# Designing a nanobody against a TPM domain-containing protein

The target is a TPM domain-containing protein from Pseudomonadota.

Target sequence: MEMRRFVKHLLTPGWWVRRAFRWPDRQAIRNAVATSELSHRGEIRFAAEGPLPLSNLLSGQTTRARATQLFDMLGVGNTREASGVLIYVQLVDRRVEILADHGIADRIAPTEWERICREMEVAFAQGDWRRGALEAIERTTQLLTVHFPGRPGNPNELEDSPRFF

Starting nanobody, numbered sequentially along the chain: QVQLQESGGGLVQAGGSLRLSCAASGRTFSIVVMGWFRQAPGTEREFVAAILIRNGTTYYADSVKGRFTISIDKAKNTVYLQMNSLKPEDTAVYYCAAVTMDPNGELYEYWGQGTQVTVSS

This is the structural model for those sequences.
Amino acid sequence: MEMRRFVKHLLTPGWWVRRAFRWPDRQAIRNAVATSELSHRGEIRFAAEGPLPLSNLLSGQTTRARATQLFDMLGVGNTREASGVLIYVQLVDRRVEILADHGIADRIAPTEWERICREMEVAFAQGDWRRGALEAIERTTQLLTVHFPGRPGNPNELEDSPRFF
Amino acid sequence: QVQLQESGGGLVQAGGSLRLSCAASGRTFSIVVMGWFRQAPGTEREFVAAILIRNGTTYYADSVKGRFTISIDKAKNTVYLQMNSLKPEDTAVYYCAAVTMDPNGELYEYWGQGTQVTVSS
């Protein structure tokens, strides 16, 4: 665990996530997820987090390990086709992880998800949180539409509302 | 710009105690956190304890909670780690660390050279 990262999380106030994603931004993200799911069979969840919880920080939890934990906690795996996708933003580290369940992960190369994450991080480095989030949803939608196109009667199995921690 | 010098390591029997010291020198007024990490052979460096300079708040790894106590003497710019009820698994090189913040909010970390603690059964 890096000492600088530890201190950065300790010194960042818990309300920081509310400054980065204000109420209209949260609504825009919700609408983008809902609209995205009209074109593909995947189920997208978006989550953003300020400072890590203290116990997770003290254990040296990586951004990817936290994303895996939140994937489970938010029930992203609760779909019939294992079609859940989590977009997770760690605001303090300015890092993004995209985790896809196995029904999707076998058909899309990990480098495609990594490219989207790195592009979001460029926007986040400039403080452009809303734009970065919406672009990530759009690019994730493009991948899912190509590989898992929508069909009539496809249920919406996960909440479209983003989660903020 | 900050130098850290550890002392107090050594060999001790299981159940025993040691007190580590870390004296900071140089531009110490900018230090915001001081703490201890440890590394056993073949493992990654792990967090042990830390103290916020401003308000004295302390943090501990679960493995040492209740046994170790971190404290600071601000007049001497020295942080201490009191290690009680030592176990063989506490055997490691213990490193002192400090983090400074410049006026622009940039963080810089500094490390000591480490002090060996060996706990024999």
């Amino acid at each position: 665990m890096e000492m600088r990262r530890f201190v950065k999380h300790l010194l960042t106030p818990g309300w920081w996530v509310r400054r980065a994603f204000r109420w209209p931004d949260r609504q825009a993200i919700r609408n983008a997820v809902a609209t995205s799911e009209l074109s593909h069979r995947g189920e997208i969840r978006f989550a953003a987090e300020g400072p890590l919880p203290l116990s997770n920080l003290l254990s040296g939890q990586t951004t990817r390990a936290r994303a895996t934990q939140l994937f489970d906690m938010l029930g992203v795996g609760n779909t019939r086709e294992a079609s859940g996708v989590l977009i997770y933003v760690q605001l303090v580290d300015r890092r993004v992880e995209i985790l896809a369940d196995h029904g999707i992960a076998d058909r899309i190369a990990p480098t495609e998800w990594e490219r989207i994450c790195r592009e979001m991080e460029v926007a986040f480095a400039q403080g452009d949180w809303r734009r970065g989030a919406l672009e990530a949803i759009e690019r994730t939608t493009q991948l899912l539409t190509v590989h898992f196109p929508g069909r009539p009667g496809n249920p919406n199995e996960l909440e479209d509302s983003p989660r903020f921690f | 710009q900050v130098q850290l010098q550890e002392s107090g390591g050594g060999l001790v029997q299981a159940g025993g105690s040691l007190r580590l010291s870390c004296a900071a020198s140089g531009r110490t007024f900018s230090i915001v956190v001081m703490g201890w990490f440890r590394q056993a052979p073949g493992t990654e460096r792990e967090f042990v304890a830390a103290i916020l300079i401003r308000n004295g708040t302390t943090y501990y790894a679960d493995s040492v909670k209740g046994r170790f106590t971190i404290s600071i003497d601000k007049a001497k710019n020295t942080v201490y780690l009191q290690m009680n009820s030592l176990k063989p698994e506490d055997t490691a090189v213990y490193y002192c660390a400090a983090v400074t913040m410049d006026p622009n909010g940039e963080l810089y970390e500094y490390w000591g050279q480490g002090t060996q603690v060996t706990v024999s059964s």

Every structure and binding outcome here is a computed prediction, and none has been measured.

## S to G at position 30

With S to G at position 30, would you call the nanobody a stronger or weaker binder?

Prediction: Neither; it is comparable to the starting design.

This CDR1 position makes no stable contact with the target as serine or as glycine. Elsewhere, the binder's Y59 loses its contact with target F6, and its E109 loses a salt bridge to target R4, at no evident cost. The starting design remains the template, the best design so far and the basis for the next variant.

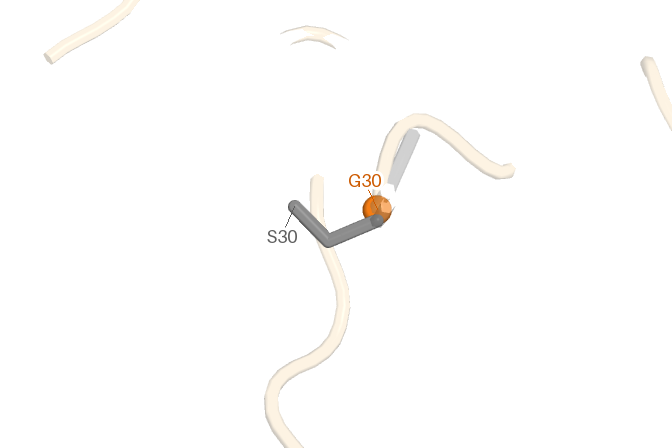
S to G at position 30, with the old side chain gray and the new one orange; target residues, blue in these close-ups, are too distant to be drawn. These views use one predicted model apiece and draw its polar contacts as dashes; the description keeps to bonds found in a majority of the models.

## E to F at position 109

Does E to F at position 109 favour binding or disfavour it?

Prediction: It favours binding.

In CDR3, E109 lies against target M3 and R4, hydrogen bonding to the M3 backbone and forming a salt bridge with R4. Phenylalanine gives up those polar bonds but still touches both residues and reaches target V7 too. A broad nonpolar ring may suit this greasy stretch of helix better than a charge does.

The pose also shifts. Binder V33 trades target M3 and V7 for L11, which binder V32 now touches as well. Binder L107 gains a backbone hydrogen bond to target R4, and binder F37 leaves target M1. This variant becomes the template.

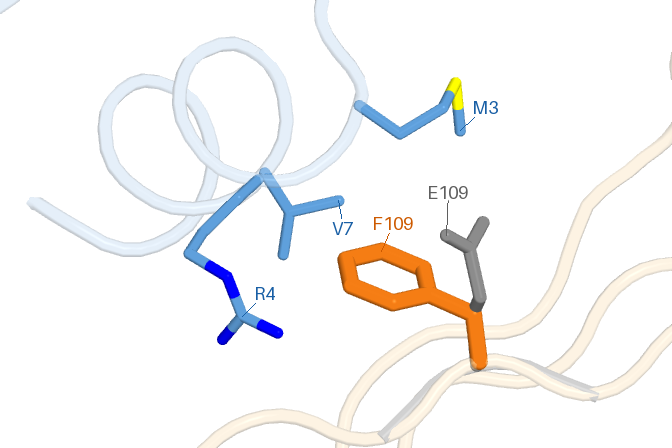
E to F at position 109 beside target M3, R4 and V7, with the old binder laid onto the new pose.

## Y to F at position 59 and F to Y at position 109

What's your call on Y to F at position 59 together with F to Y at position 109: keep, cut or indifferent?

Prediction: Cut; binding worsens sharply.

In the template, Y59 in CDR2 rests on target L10 and L54 and hydrogen bonds to the L10 backbone. The variant removes its hydroxyl and adds one to the ring that covers target M3, R4 and V7. No reliable pose emerges, and this variant cannot tell us which substitution is responsible.

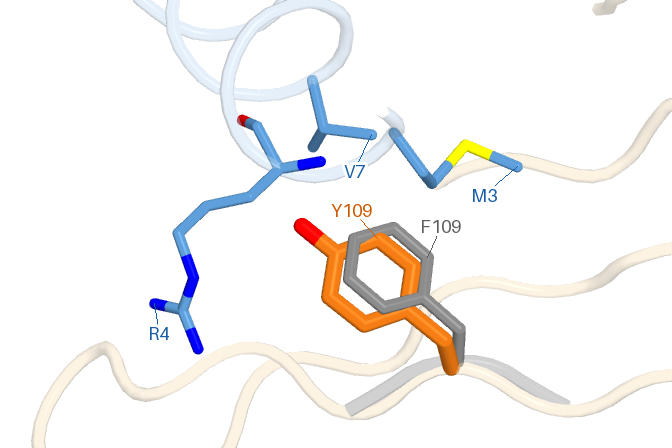
F to Y at position 109, with target M3, R4 and V7.

## F to Q at position 109

If the binder carried F to Q at position 109, would its binding get stronger?

Prediction: No, it would weaken.

Glutamine replaces the ring on target M3, R4 and V7 with a flexible, polar side chain, and the binder's placement becomes uncertain. The likely cost is lost nonpolar surface. The template keeps F109.

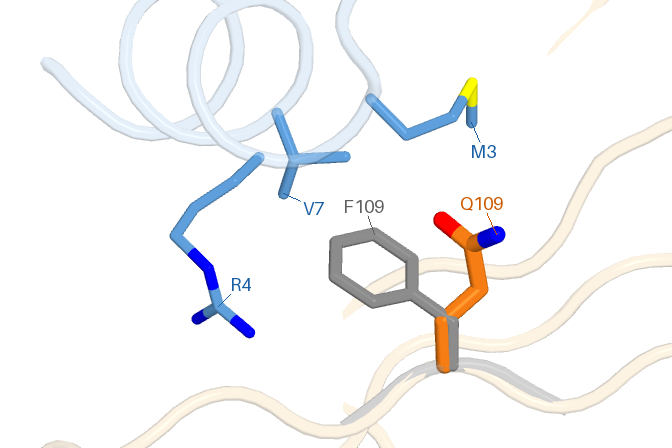
F to Q at position 109, laid onto the template's pose near target M3, R4 and V7.

## L to F at position 52 and E to L at position 106

Would L to F at position 52, combined with E to L at position 106, make a stronger or weaker binder?

Prediction: Much weaker.

Both positions are peripheral in the template: L52 in CDR2 grazes target L10 and L11, and E106 in CDR3 just reaches target R4. The variant has no dependable pose. Extra bulk at 52 or the loss of a negative charge near R4 could each matter, but the pair does not separate them.

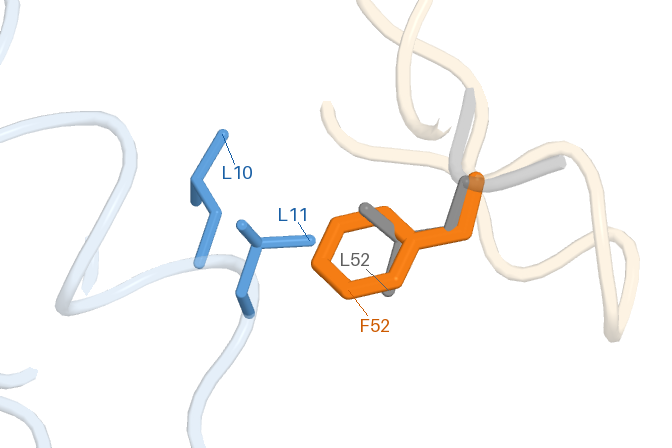
L to F at position 52, laid onto the template's pose near target L10 and L11.

## L to W at position 107

Does L to W at position 107 help binding or hinder it?

Prediction: It hinders binding badly.

L107 in CDR3 sets its side chain against target V7 while its backbone hydrogen bonds to target R4. With tryptophan, the complex cannot be placed with confidence. The large, rigid indole may fit poorly where leucine sits.

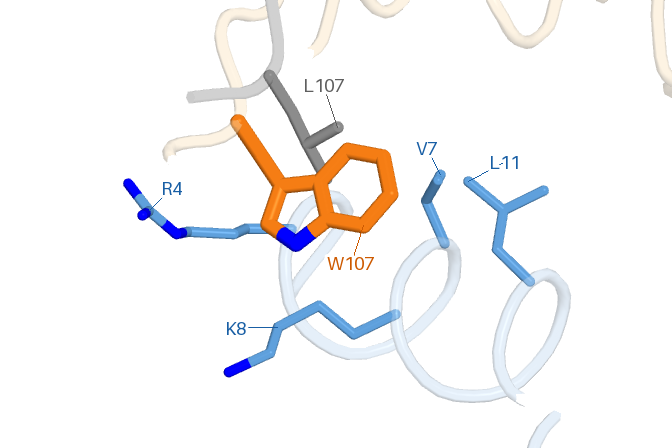
L to W at position 107, with target R4, V7, K8 and L11.

## V to M at position 99

Keep, cut or indifferent: where does V to M at position 99 land?

Prediction: Cut; binding gets much worse.

V99, also in CDR3, meets target V7. Methionine is still hydrophobic, yet the variant finds no convincing pose. Perhaps this spot needs a short, branched side chain and has no room for a longer one.

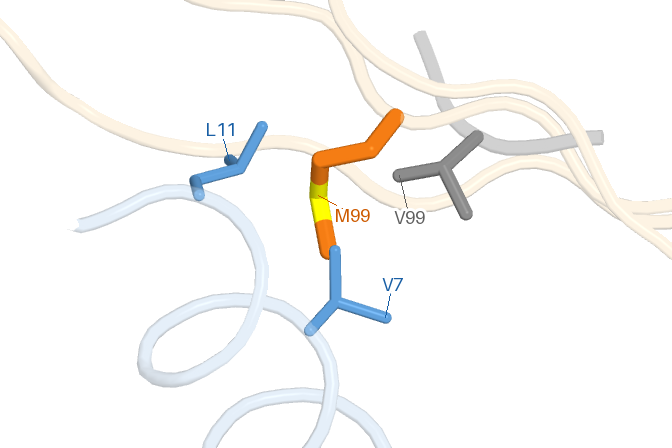
V to M at position 99, with target V7 and L11.

## L to D at position 107

Would L to D at position 107 strengthen binding?

Prediction: No, it would weaken it greatly.

Aspartate might seem a good partner for nearby target R4 and K8. But the leucine side chain it replaces lies on target V7, and the variant's pose is unresolved. A charge is probably a poor exchange for that hydrophobic contact.

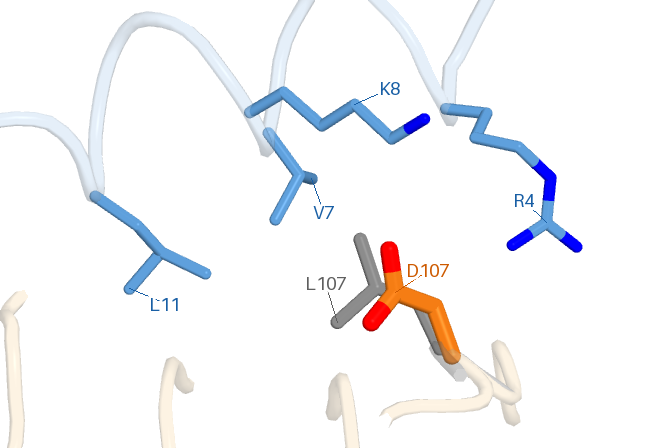
L to D at position 107, laid onto the template's pose near target R4, V7, K8 and L11.

## L to I at position 107

Is the binder stronger or weaker with L to I at position 107?

Prediction: Weaker.

Isoleucine keeps the contact with target V7, but the backbone hydrogen bond to target R4 disappears. Because the two side chains have the same size and similar chemistry, shape is the likely issue: isoleucine branches closer to the backbone and may change how the loop sits. L107 stays in the template.

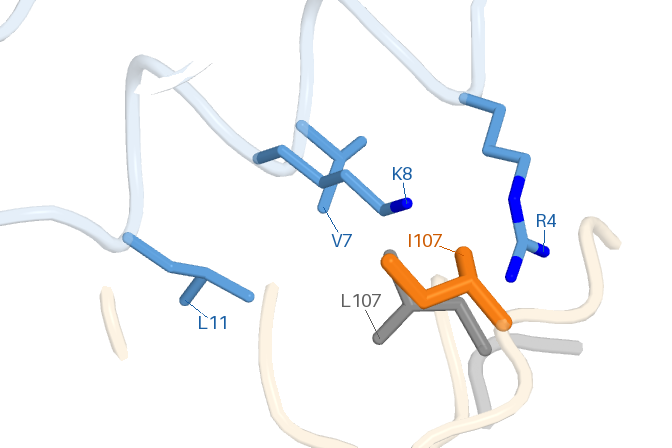
L to I at position 107, with target R4, V7, K8 and L11.

## V to L at position 33 and Y to F at position 59

Do V to L at position 33 and Y to F at position 59 together favour binding or disfavour it?

Prediction: They favour it strongly.

In CDR1, V33 touches target L11, whereas the longer L33 touches target L10. F59 also stays on L10, though it loses tyrosine's backbone hydrogen bond and the contact with target L54. A more fully nonpolar surface around L10 may explain the gain, but neither substitution can take the credit alone.

F59 also appeared in the unfavourable pairing with Y109, so its value cannot be read from either pair. L33 and F59 both enter the template.

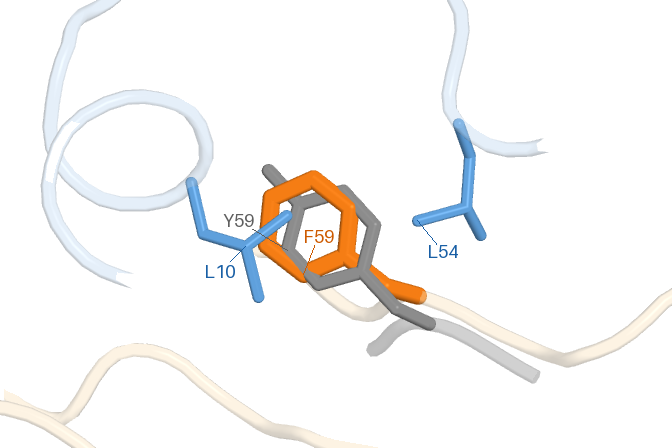
Y to F at position 59, with target L10 and L54.

## F to I at position 59

What's your call on F to I at position 59: keep, cut or indifferent?

Prediction: Cut; binding falls a long way.

F59 contacts target L10, while isoleucine contacts both L10 and L54, so the contacts alone do not explain the drop. A flat aromatic ring may simply fit here better than a branched chain.

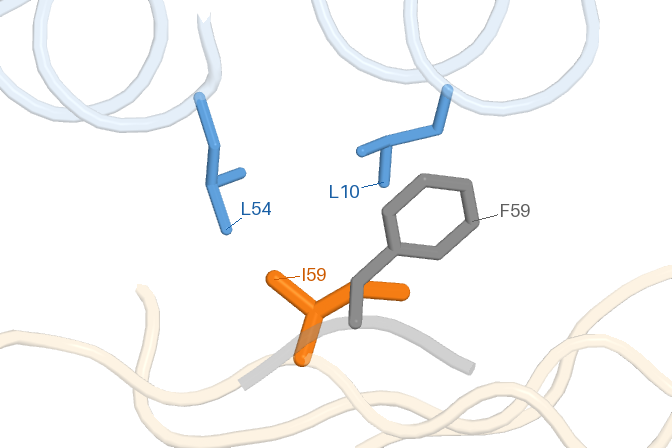
F to I at position 59, with target L10 and L54.

## G to L at position 35

If the binder carried G to L at position 35, would it hold the target more tightly?

Prediction: Yes, binding would get stronger.

G35, at the end of CDR1, has no side chain and no lasting contact with the target. Leucine brushes target F6 and L10, and binder L33 gains a contact with target V7. Since leucine's own contacts are light, it may work by filling a gap and repositioning its neighbour. This variant is the new template.

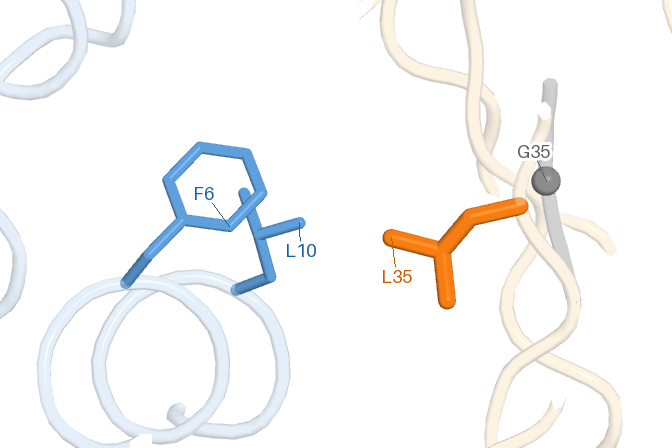
G to L at position 35, with target F6 and L10.

## L to F at position 52

With L to F at position 52 on its own, would you expect a stronger or weaker binder?

Prediction: Much weaker.

L52 now rests against target L11. Phenylalanine keeps that contact and adds target L10, so missing contacts are not the explanation. The ring may crowd the site. In this template, the substitution is costly without any change at position 106.

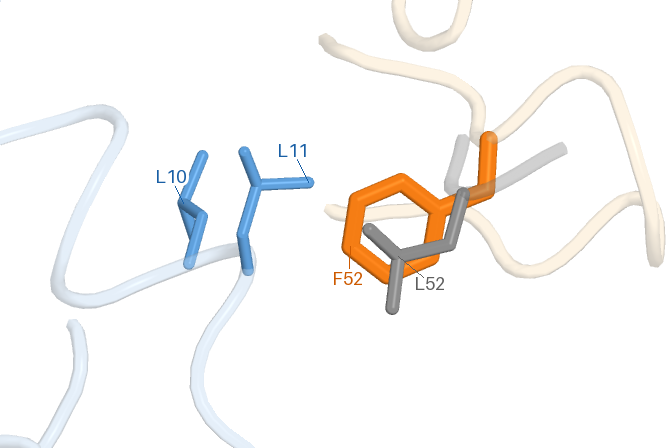
L to F at position 52, with target L10 and L11.

## V to I at position 32 and L to Y at position 33

Do V to I at position 32 and L to Y at position 33 together help binding or hinder it?

Prediction: They hinder it severely.

In the template, binder V32 meets target L11 and binder L33 meets target V7. Both substitutions add bulk, tyrosine also brings a hydroxyl, and no trustworthy pose results. CDR1 may become overfilled, though the effect cannot be assigned to either position.

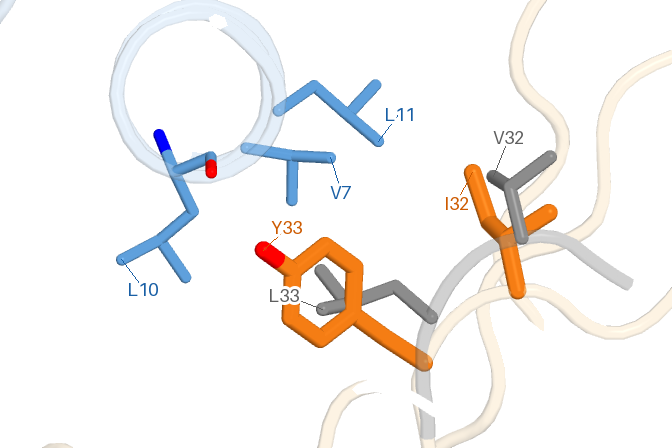
L to Y at position 33 and V to I at position 32, with target V7, L10 and L11.

## F to M at position 109

Is F to M at position 109 one to keep, one to cut, or a matter of indifference?

Prediction: Cut; binding worsens.

Phenylalanine spans target M3, R4 and V7, but methionine holds only M3. Binder L107 also loses its backbone hydrogen bond to target R4, although binder L33 picks up target L11. Hydrophobicity alone seems insufficient here, and the breadth of the ring probably matters.

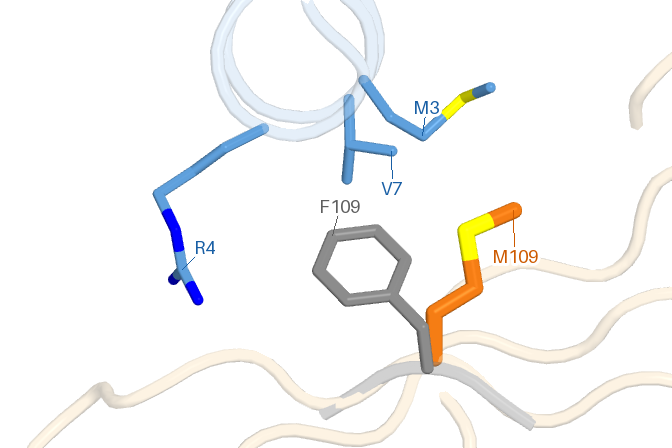
F to M at position 109, with target M3, R4 and V7.

## F to N at position 109

Would binding get stronger with F to N at position 109?

Prediction: No, it would get far weaker.

Short, polar asparagine is unlikely to cover target M3, R4 and V7 as the ring does, and the variant has no settled pose. As with glutamine, an amide appears to be a poor match for this patch.

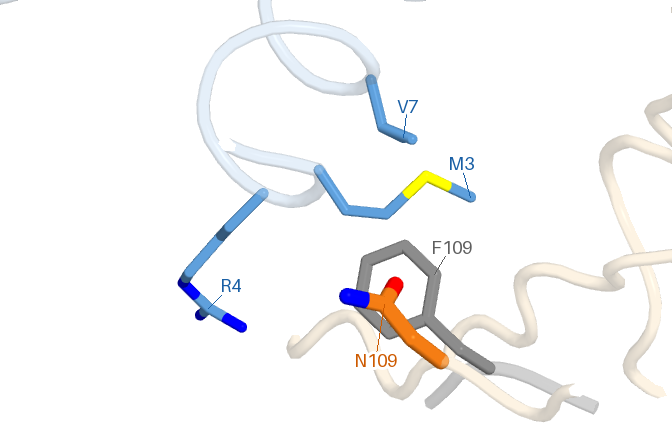
F to N at position 109, with target M3, R4 and V7.

## L to W at position 107, in the current template

With L33, L35 and F59 in place, does L to W at position 107 give a stronger or weaker binder?

Prediction: Weaker.

Binder L107 now lies against target V7, K8 and L11, with its backbone still bonded to target R4. Tryptophan preserves all of this, so the contacts do not account for the decline. The penalty is smaller than in the earlier template, but leucine still seems the better fit and is retained.

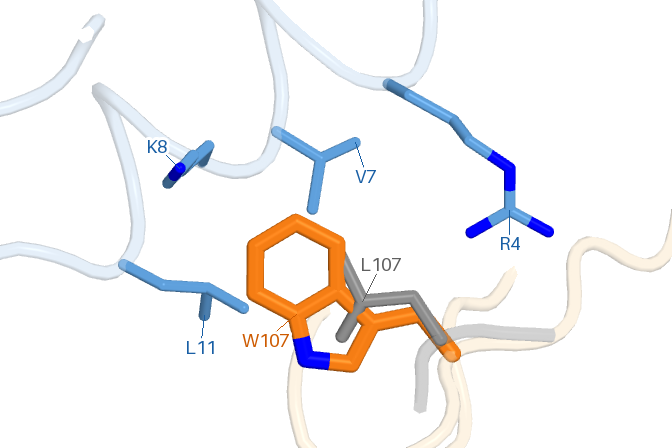
L to W at position 107 in the current template, with target R4, V7, K8 and L11.

## The resulting design

The best design carries V to L at position 33, G to L at position 35, Y to F at position 59 and E to F at position 109. It is predicted to bind far better than the starting nanobody, with a confidently modelled interface.

Final sequence: QVQLQESGGGLVQAGGSLRLSCAASGRTFSIVLMLWFRQAPGTEREFVAAILIRNGTTFYADSVKGRFTISIDKAKNTVYLQMNSLKPEDTAVYYCAAVTMDPNGELYFYWGQGTQVTVSS

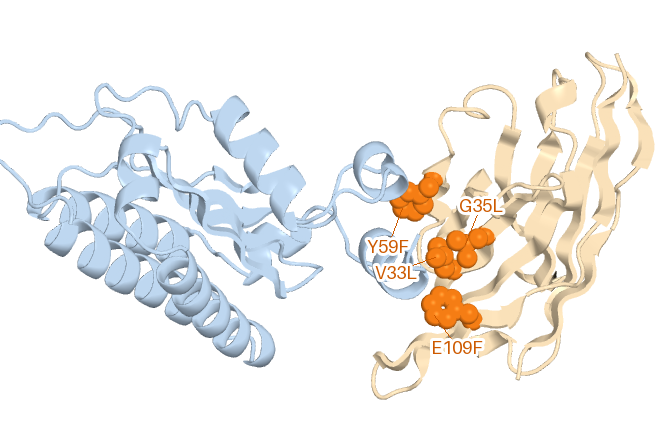
The whole final complex, with the target pale blue, the binder pale orange and the side chains that differ from the start as orange spheres.

## What this target wants from a binder

The predictions favour a closely fitted hydrophobic surface against the target's helical M3, F6, V7, L10 and L11. In CDR3, they favour phenylalanine at 109 across target M3, R4 and V7, compact valine at 99 on V7, and leucine at 107 along V7, K8 and L11 with a backbone hydrogen bond to R4.

In CDR1 and CDR2, the favoured arrangement has V32 and L52 on target L11, L33 on target V7, an aromatic F59 on target L10, and leucine in place of glycine at 35. The framework contributes too, though these positions were never varied: binder F37 and W111 meet target M3, and binder F47 meets target F6 and L58.

The predictions argue against charged or amide side chains at 109, aspartate at 107, and larger residues at 52, 99 and 107. Even hydrophobic replacements such as I59, I107 and M109 reduce predicted binding, which suggests that each side chain needs the right shape as well as the right chemistry.